# Antibody Fv variants against an Algoriphagus DUF3892 domain-containing protein

Target sequence: MERFRIFFVKKTTKGPSEGDITHVGGINELGEKWSISIDEAIEGINAGIWEFYLLENFEEIPVNICTLNASETFLTAKGQGYLHNLLEDLPECDLAFQL

Starting Fv, heavy (VH) and light (VL) chains: VH: EVQLVESGGGLVQPGGSLRLSCAASGFKFTVYDMNWVRQAPGKGLEWVGQIRTQMQGSTTHYAESVKGRFTISRDDSKNSLYLQMNSLKTEDTAVYYCARDLTRSTKENYWGQGTTVTVSS VL: DIVMTQTPLSLSVTPGQPASISCKSSQSLVDSDGNNKLNWVLQKPGQSPQRLIYEASNRSSGVPDRFSGSGSGTDFTLKISRVEAEDVGVYYCMQTLGLVTFGQGTKLEIK

Predicted structure:
């Protein structure tokens, strides 16, 4: 089981799915960006080889698979006692690297 | 259906070069470490090397017998694994297989059908 | 490199009888988590290899329960409780603790 920190996301920019998270990403041990689709992340979690988290106030918040219906599966990271998906608060890839 | 299809094998003279490809389908290629394994005619299996995922820095490892001559790469956008073979020797004559996830403890392990490389004068 | 030694190198078995293949490694295959990084691979005639056993004793998907693996550290065994005609091929042990290495192979034939 390898653990990866998510630093940023990519979101759909147009159409009825605008704002939907399509990718998650981070930085590897060599300082290089990686980015994977939600489906790739789900496959790695389900294969038992990957685990994801983000940091909130210096605490690790686990990323879980959530299924709304037979065709809607996505990733969530929720703080204790809150319904808000903290992945939504991560910077988008382009913004995070413009600095 | 998971498929791995090797290509690019052929006849080459000693000292020559050849590039093998492995096309992946039926799974999320970016998720898995990929390996090359070879088998000389009438001989046993020999591991050639591995490439890790981009999330692991795409780091490579090689058997001593090929180190410095062979280079493994991957292109996740094309679901493809590559083996660049330089300074080929007659002892590199073998069937070359690509294999998914060879070194991880998962229930599923997939191998391609192999592609034949013959190094001969 | 970790040297893997198989015995026997050739085995002829009457159908329905058991078979046993030994594999010894030049050093312990136990990783930092206590898992034995030993696999068994079968190559049937004219086919690509396929993994039978991972972590010494776990069957891969689709592998019949007549195949079982055992052992730890440096000594490992693959057993087939009742050999069938479809089991013909070459069996390799393979370690994944270090740079991957295979045993020499054991050719299984029907007598």
């Amino acid at each position: 089981m390898e653990r990866f920190r998510i630093f940023f996301v990519k979101k759909t920019t147009k159409g009825p799915s605008e704002g939907d998270i399509t990718h998650v990403g981070g930085i590897n041990e060599l300082g290089e960006k990686w980015s994977i689709s939600i489906d790739e992340a789900i496959e790695g979690i389900n294969a038992g080889i990957w685990e994801f988290y983000l940091l909130e106030n210096f605490e690790e918040i686990p990323v879980n698979i959530c299924t709304l219906n037979a065709s809607e599966t996505f990733l969530t990271a929720k703080g204790q006692g809150y319904l808000h998906n903290l992945l939504e608060d991560l910077p988008e890839c382009d913004l995070a690297f413009q600095l | 259906e998971v498929q791995l299809v090797e290509s690019g094998g052929g006849l080459v003279q000693p000292g020559g070069s050849l590039r093998l490809s492995c096309a992946a389908s039926g799974f999320k290629f970016t998720v898995y470490d990929m390996n090359w394994v070879r088998q000389a005619p009438g001989k046993g299996l020999e591991w050639v090397g591995q490439i890790r995922t981009q999330m692991q820095g795409s780091t490579t490892h090689y058997a001593e017998s090929v180190k410095g001559r062979f280079t493994i790469s991957r292109d996740d956008s094309k679901n493809s694994l590559y083996l660049q073979m330089n300074s080929l020797k007659t002892e590199d004559t073998a069937v070359y297989y690509c294999a998914r996830d060879l070194t991880r403890s998962t229930k599923e392990n997939y191998w391609g059908q192999g592609t034949t490389v013959t190094v001969s004068s | 490199d970790i040297v893997m030694t198989q015995t026997p190198l050739s085995l002829s078995v009457t159908p329905g009888q058991p078979a046993s293949i030994s594999c010894k490694s030049s050093q312990s295959l136990v990783d930092s988590d206590g898992n034995n990084k030993l696999n068994w691979v079968l190559q049937k005639p004219g086919q690509s290899p396929q993994r039978l056993i991972y972590e010494a004793s776990n069957r891969s998907s689709g592998v019949p329960d007549r195949f079982s693996g055992s052992g730890s550290g440096t000594d490992f065994t693959l057993k087939i409780s009742r050999v069938e005609a479809e089991d013909v091929g070459v069996y390799y042990c393979m370690q994944t603790l270090g740079l991957v290495t295979f045993g020499q192979g054991t050719k299984l034939e029907i007598k």

The Fv met the DUF3892 protein through its heavy chain. CDR-H1 lay against target Glu40 and Glu43, both in a helix, and nearby Ile49 and Trp50. CDR-H2 placed heavy Met55 on a hydrophobic patch of target strand residues: Phe4, Trp34, Ile36, Trp50 and Phe52. Heavy Arg52 and Arg104 formed salt bridges with target Glu2.

All structures and binding outcomes here were computed rather than measured. Numbering is sequential along each chain. Each design was made from, and compared with, the best so far, called the template.

## Design 1

Heavy p.Val31Asp with p.Tyr32Phe sent predicted binding far below the template's. Heavy Val31 had packed against target Glu40, Ile49 and Trp50, and heavy Tyr32 had hydrogen-bonded to target Glu43. The variant could not be placed reliably. A carboxylate beside target Glu40 or the missing tyrosine hydroxyl could each have contributed.

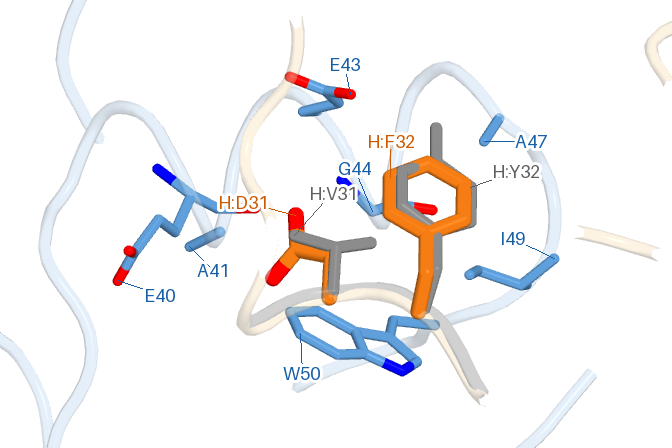
Heavy p.Val31Asp and p.Tyr32Phe on the template's pose (old side chains gray, new orange), with target Glu40, Glu43, Ile49 and Trp50 (blue). These views use one predicted model apiece and draw its polar contacts as dashes; the text counts only contacts that most of the models share.

## Design 2

For heavy p.Tyr32Pro, the prediction was essentially unchanged binding. Proline gave up the tyrosine's contacts with target Glu43 and Ile49, and heavy Val31 also lost touch with the latter. The contacts did not explain why these losses were tolerated. The template was retained.

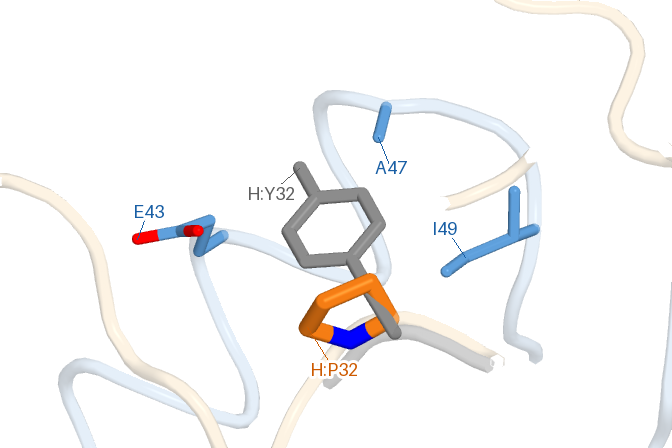
Heavy p.Tyr32Pro with target Glu43, Ala47 and Ile49.

## Design 3

Heavy p.Val31Leu rendered the Fv a weaker predicted binder. Valine's packing against target Glu40, Ile49 and Trp50 gave way to an uncertain pose. Leucine is also hydrophobic but longer, suggesting that this site had little spare room.

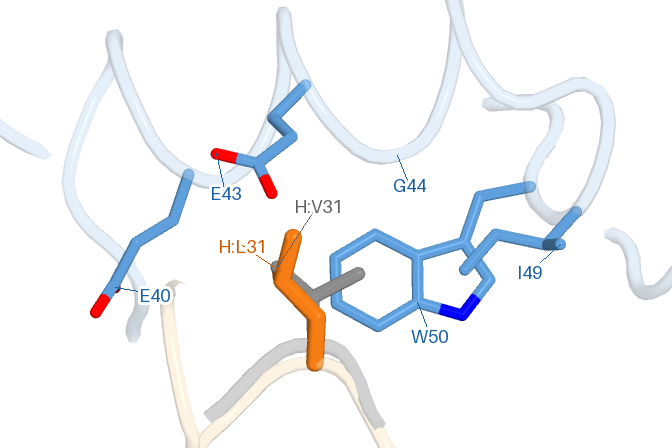
Heavy p.Val31Leu with target Glu40, Ile49 and Trp50.

## Design 4

Heavy p.Gln54Lys raised predicted binding above the template's. Lysine kept the backbone hydrogen bond to target Asn28 and the packing against Trp34, but hydrogen-bonded to the target backbone at Ser35 instead of Lys33. Heavy Val31 also gained contact with target Glu43. The longer, positive side chain may have suited this acidic target. This design became the template.

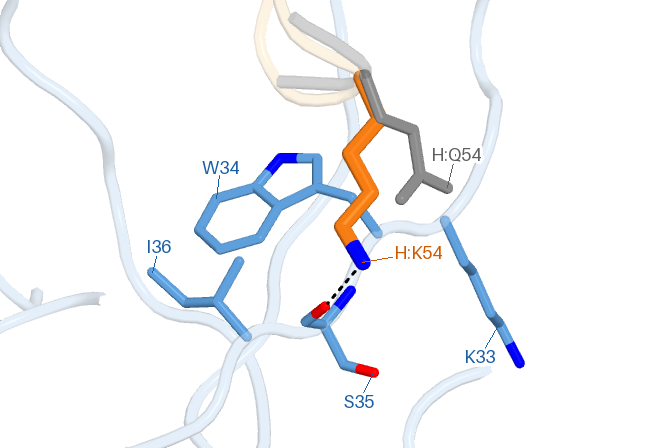
Heavy p.Gln54Lys with target Lys33, Trp34 and Ser35.

## Design 5

For heavy p.Lys54Asn with p.Gly57Leu, the prediction was much weaker binding. Asparagine lost the hydrogen bonds to target Asn28 and Ser35 and only grazed Trp34, while heavy Gln56 lost contact with target Phe4. Leucine packed against target Asn28 and Leu30, which glycine had merely brushed, but apparently did not compensate.

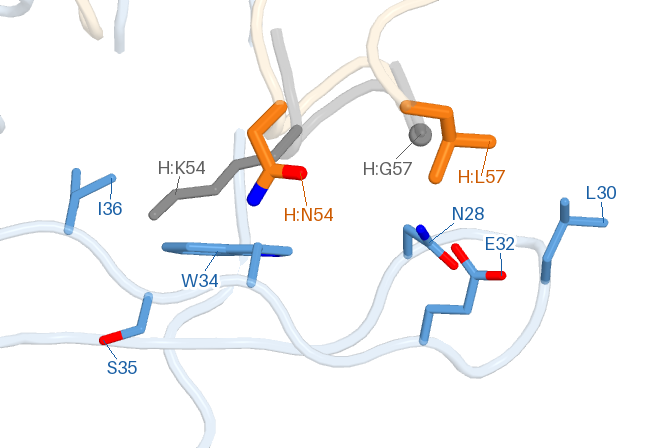
Heavy p.Lys54Asn and p.Gly57Leu with target Asn28, Leu30, Trp34 and Ser35.

## Design 6

Heavy p.Phe27Asn made the Fv less potent in modelled binding. Phenylalanine had scarcely reached target Glu43, and asparagine held no stable contact, although heavy Lys28 gained packing against target Asp39. The ring may have mattered more for supporting the shape of CDR-H1.

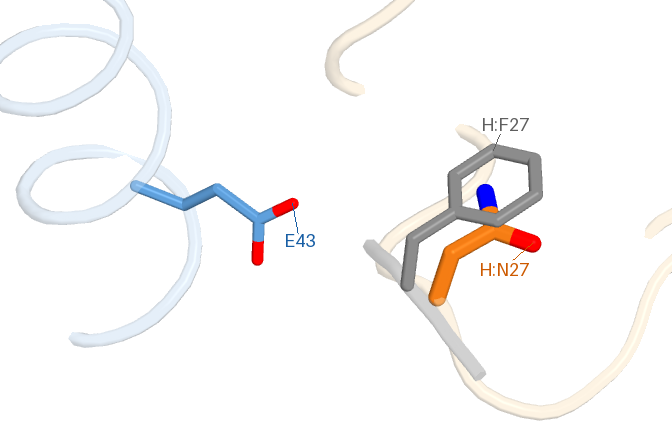
Heavy p.Phe27Asn with target Glu43.

## Design 7

Heavy p.Lys28His with p.Val31Phe lowered predicted binding sharply. Both original residues had packed against target Glu40 and Glu43, and no dependable pose emerged for their replacements. Crowding at heavy position 31 would agree with design 3, but the edits were not separated.

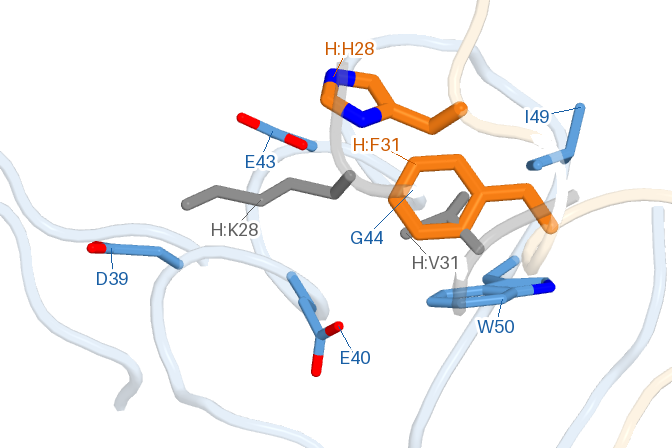
Heavy p.Lys28His and p.Val31Phe with target Glu40, Glu43, Ile49 and Trp50.

## Design 8

For heavy p.Thr30Arg, p.Val31Ser and p.Met55Leu, the computed result was a large drop in binding. The edits altered the threonine that hydrogen-bonded to target Glu40, the neighbouring valine and the methionine on the hydrophobic patch. With the new pose unresolved, no single edit could be blamed.

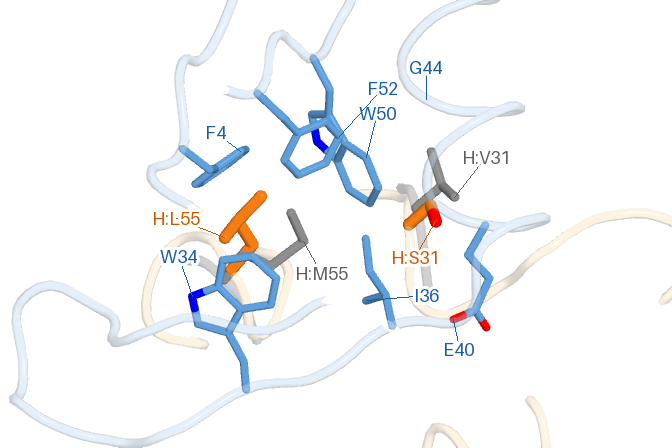
Heavy p.Val31Ser and p.Met55Leu on the template's pose, with target Phe4, Trp34, Glu40 and Trp50.

## Design 9

Heavy p.Tyr32His, p.Thr53Ile and p.Met55Gly rendered the Fv a far weaker predicted binder, with no reliable pose. Heavy Tyr32 had contacted target Glu43 and Ile49, whereas heavy Thr53 had only skimmed target Trp50. Glycine left no side chain for the hydrophobic patch, a plausible cause that was not isolated.

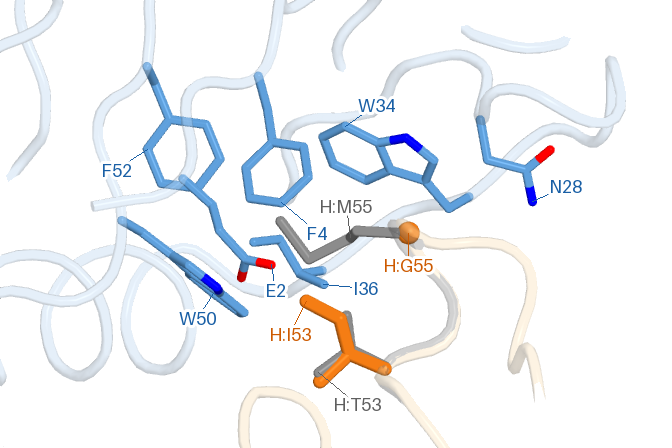
Heavy p.Thr53Ile and p.Met55Gly on the template's pose, with target Phe4, Trp34 and Trp50.

## Design 10

Heavy p.Tyr32Asn put predicted binding far below the template's. Tyrosine had engaged target Glu43 and Ile49, and the asparagine variant could not be positioned with confidence. Losing those contacts was not a sufficient explanation, because proline had shed them without evident cost.

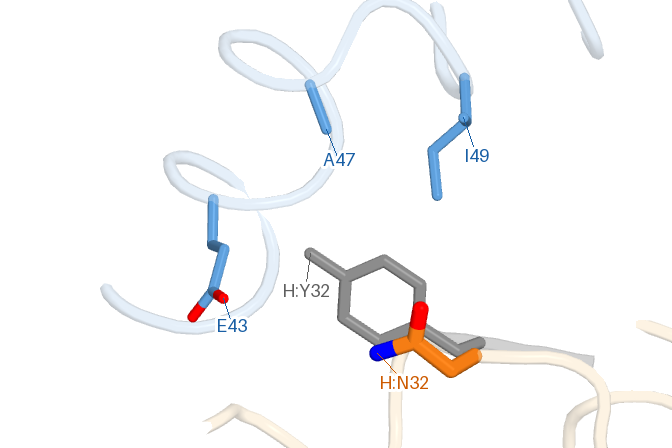
Heavy p.Tyr32Asn with target Glu43, Ala47 and Ile49.

## Design 11

For heavy p.Met55Tyr with p.Gln56Arg, the prediction was much poorer binding, and the pose was uncertain. Heavy Gln56 had hydrogen-bonded to target Glu2 and packed against Phe4. Arginine offered a charge complementary to that glutamate, but either it or the rigid tyrosine may have fitted the surface badly.

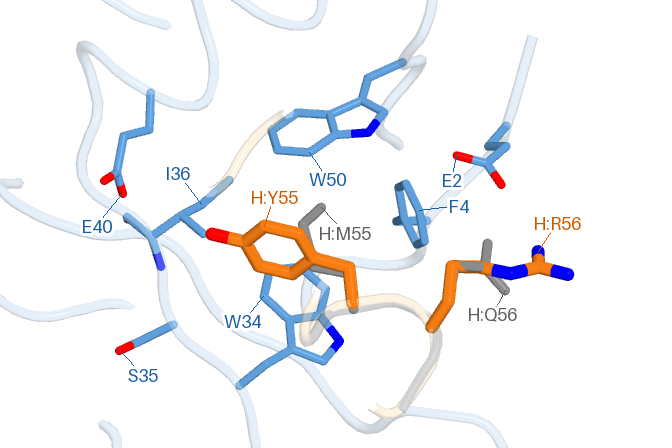
Heavy p.Met55Tyr and p.Gln56Arg on the template's pose, with target Glu2, Phe4 and Trp34.

## Design 12

Heavy p.Val31Tyr with p.Thr106Met left the Fv far less potent in modelled binding, without a trustworthy pose. Heavy Thr106 had lightly touched target Ala47 and Ile49, whereas heavy Val31 had sat against the helix. Excess bulk at position 31 was again plausible, though not separable from the other edit.

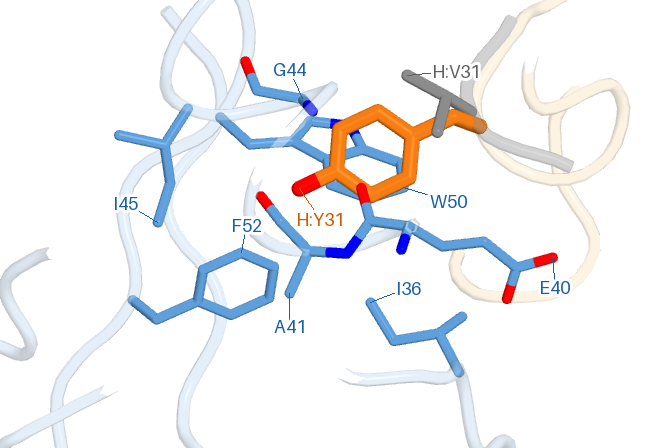
Heavy p.Val31Tyr on the template's pose, with target Glu40, Gly44 and Trp50.

## Design 13

Heavy p.Tyr32Arg, p.Met55Trp and p.Thr59Tyr cut predicted binding steeply. Heavy Tyr32 and Met55 had been well engaged, while heavy Thr59 had just reached target Leu30. Tryptophan may have been too large for the hydrophobic patch, but no firm pose was available to support this.

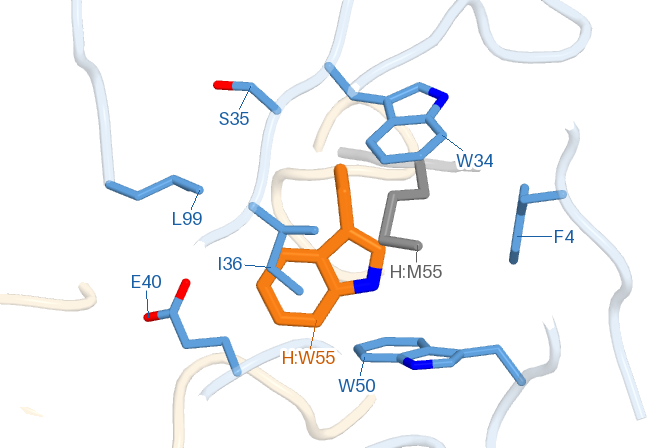
Heavy p.Met55Trp with target Phe4, Trp34, Ile36 and Trp50.

## Design 14

For heavy p.Tyr32Trp, computed binding was about level with the template's. Like tyrosine, tryptophan hydrogen-bonded to target Glu43 and packed against Ile49. It added packing against target Ala47, while both it and heavy Val31 stopped packing against target Glu43. These changes may have cancelled out, and the template was kept.

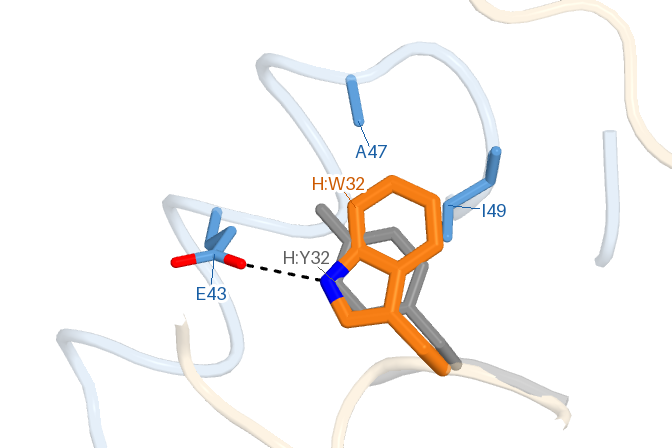
Heavy p.Tyr32Trp with target Glu43, Ala47 and Ile49.

## Design 15

Heavy p.Tyr32Ile with p.Arg104Lys made the Fv a much weaker predicted binder. Both original residues had packed against target Ile49, and the arginine had paired with target Glu2. Lysine preserved the charge, yet the variant had no dependable pose, leaving the cause unresolved.

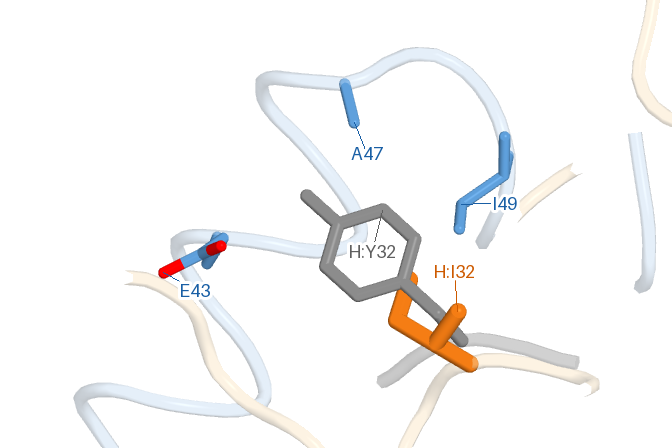
Heavy p.Tyr32Ile on the template's pose, with target Glu43, Ala47 and Ile49.

## Design 16

Heavy p.Lys28Arg, p.Met55Leu and p.Arg104Ser lifted predicted binding above the template's. Heavy Arg28 kept lysine's contacts and added a salt bridge with target Asp39. Heavy Leu55 covered the same hydrophobic residues as methionine, suggesting that the loss in design 8 arose from its other edits. Heavy Ser104 gave up the salt bridge with target Glu2 and most contact with Ile49. No edit could be credited alone, and all three entered the template.

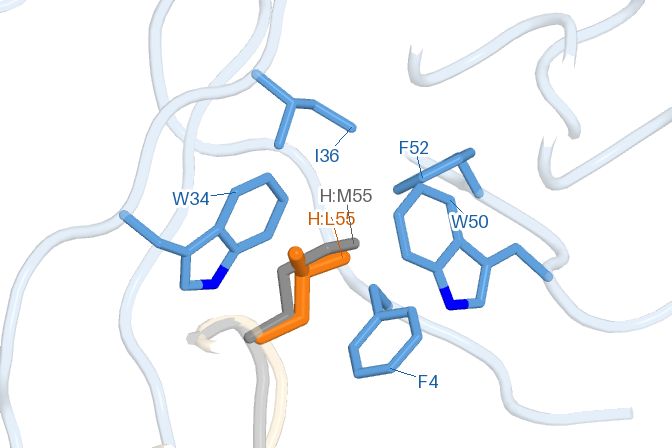
Heavy p.Met55Leu with target Phe4, Trp34, Ile36, Trp50 and Phe52.

## Design 17

For heavy p.Arg28Lys with p.Gln56Glu, the prediction was stronger binding. Restoring lysine removed the salt bridge with target Asp39. Heavy Glu56 still packed against target Phe4, but replaced a hydrogen bond to target Glu2 with a close approach of like charges. Both changes would ordinarily be unfavourable, so the contacts did not explain the gain. This design became the template.

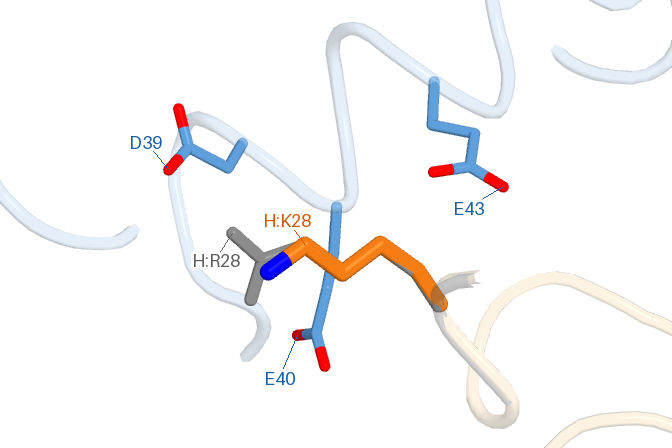
Heavy p.Arg28Lys with target Asp39, Glu40 and Glu43.

## Design 18

Heavy p.Arg52Asn, p.Thr53Trp and p.Gly57His rendered the Fv far less potent in predicted binding, with its placement uncertain. Heavy Arg52 had supplied the remaining salt bridge to target Glu2, and heavy Thr53 had rested on target Trp50. Lost charge pairing or added bulk in CDR-H2 could have been responsible.

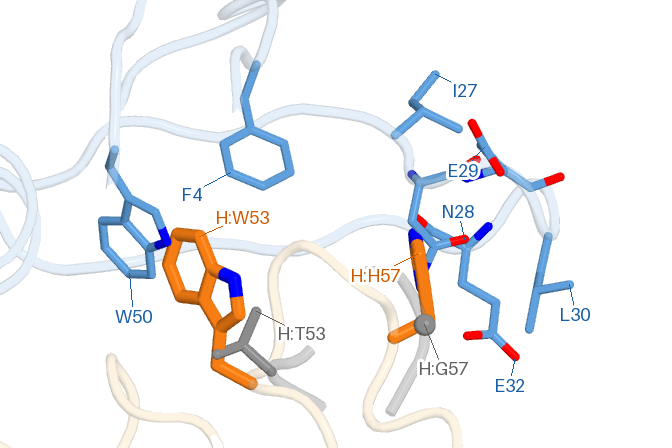
Heavy p.Thr53Trp and p.Gly57His on the template's pose, with target Asn28, Leu30, Glu32 and Trp50.

## Final design and target preferences

Design 17 ranked best, with predicted binding far above that of the starting Fv and a confidently modelled interface. It carried heavy p.Gln54Lys, p.Met55Leu, p.Gln56Glu and p.Arg104Ser, with the light chain unchanged.

Final sequence: VH: EVQLVESGGGLVQPGGSLRLSCAASGFKFTVYDMNWVRQAPGKGLEWVGQIRTKLEGSTTHYAESVKGRFTISRDDSKNSLYLQMNSLKTEDTAVYYCARDLTSSTKENYWGQGTTVTVSS VL: DIVMTQTPLSLSVTPGQPASISCKSSQSLVDSDGNNKLNWVLQKPGQSPQRLIYEASNRSSGVPDRFSGSGSGTDFTLKISRVEAEDVGVYYCMQTLGLVTFGQGTKLEIK

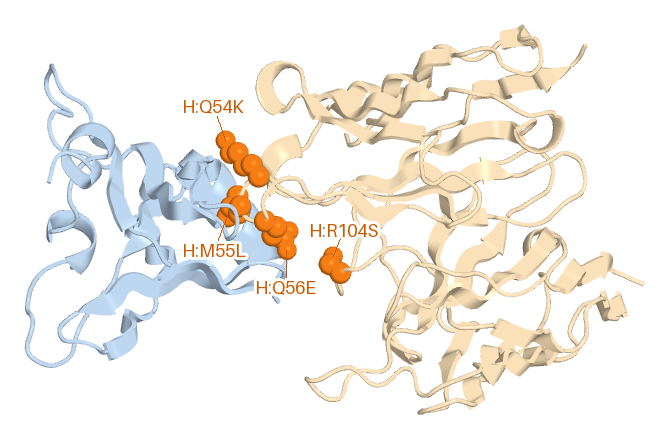
The final complex, with the target pale blue, the Fv pale orange and side chains differing from the start as orange spheres.

Against the target's strands, the predictions favoured a medium-sized aliphatic residue, leucine or methionine, at heavy position 55 on the hydrophobic patch. They preferred lysine at heavy 54, reaching target Trp34 and the Ser35 backbone, the only gain traced to a single edit. The best design also kept heavy Arg52 paired with target Glu2. Heavy Glu56 and Ser104 were supported only in combination with other edits.

Along the target's helix, the favoured arrangement was a compact valine at heavy 31, flanked by heavy Thr30 hydrogen-bonding to target Glu40, lysine or arginine at heavy 28 and phenylalanine at heavy 27. Heavy 32 accepted tyrosine, tryptophan or proline, but not asparagine.

The predictions argued against enlarging heavy Val31 and, on evidence from combined edits only, against making it polar, placing glycine or an aromatic ring at heavy 55, or adding bulk at heavy 53 and 57.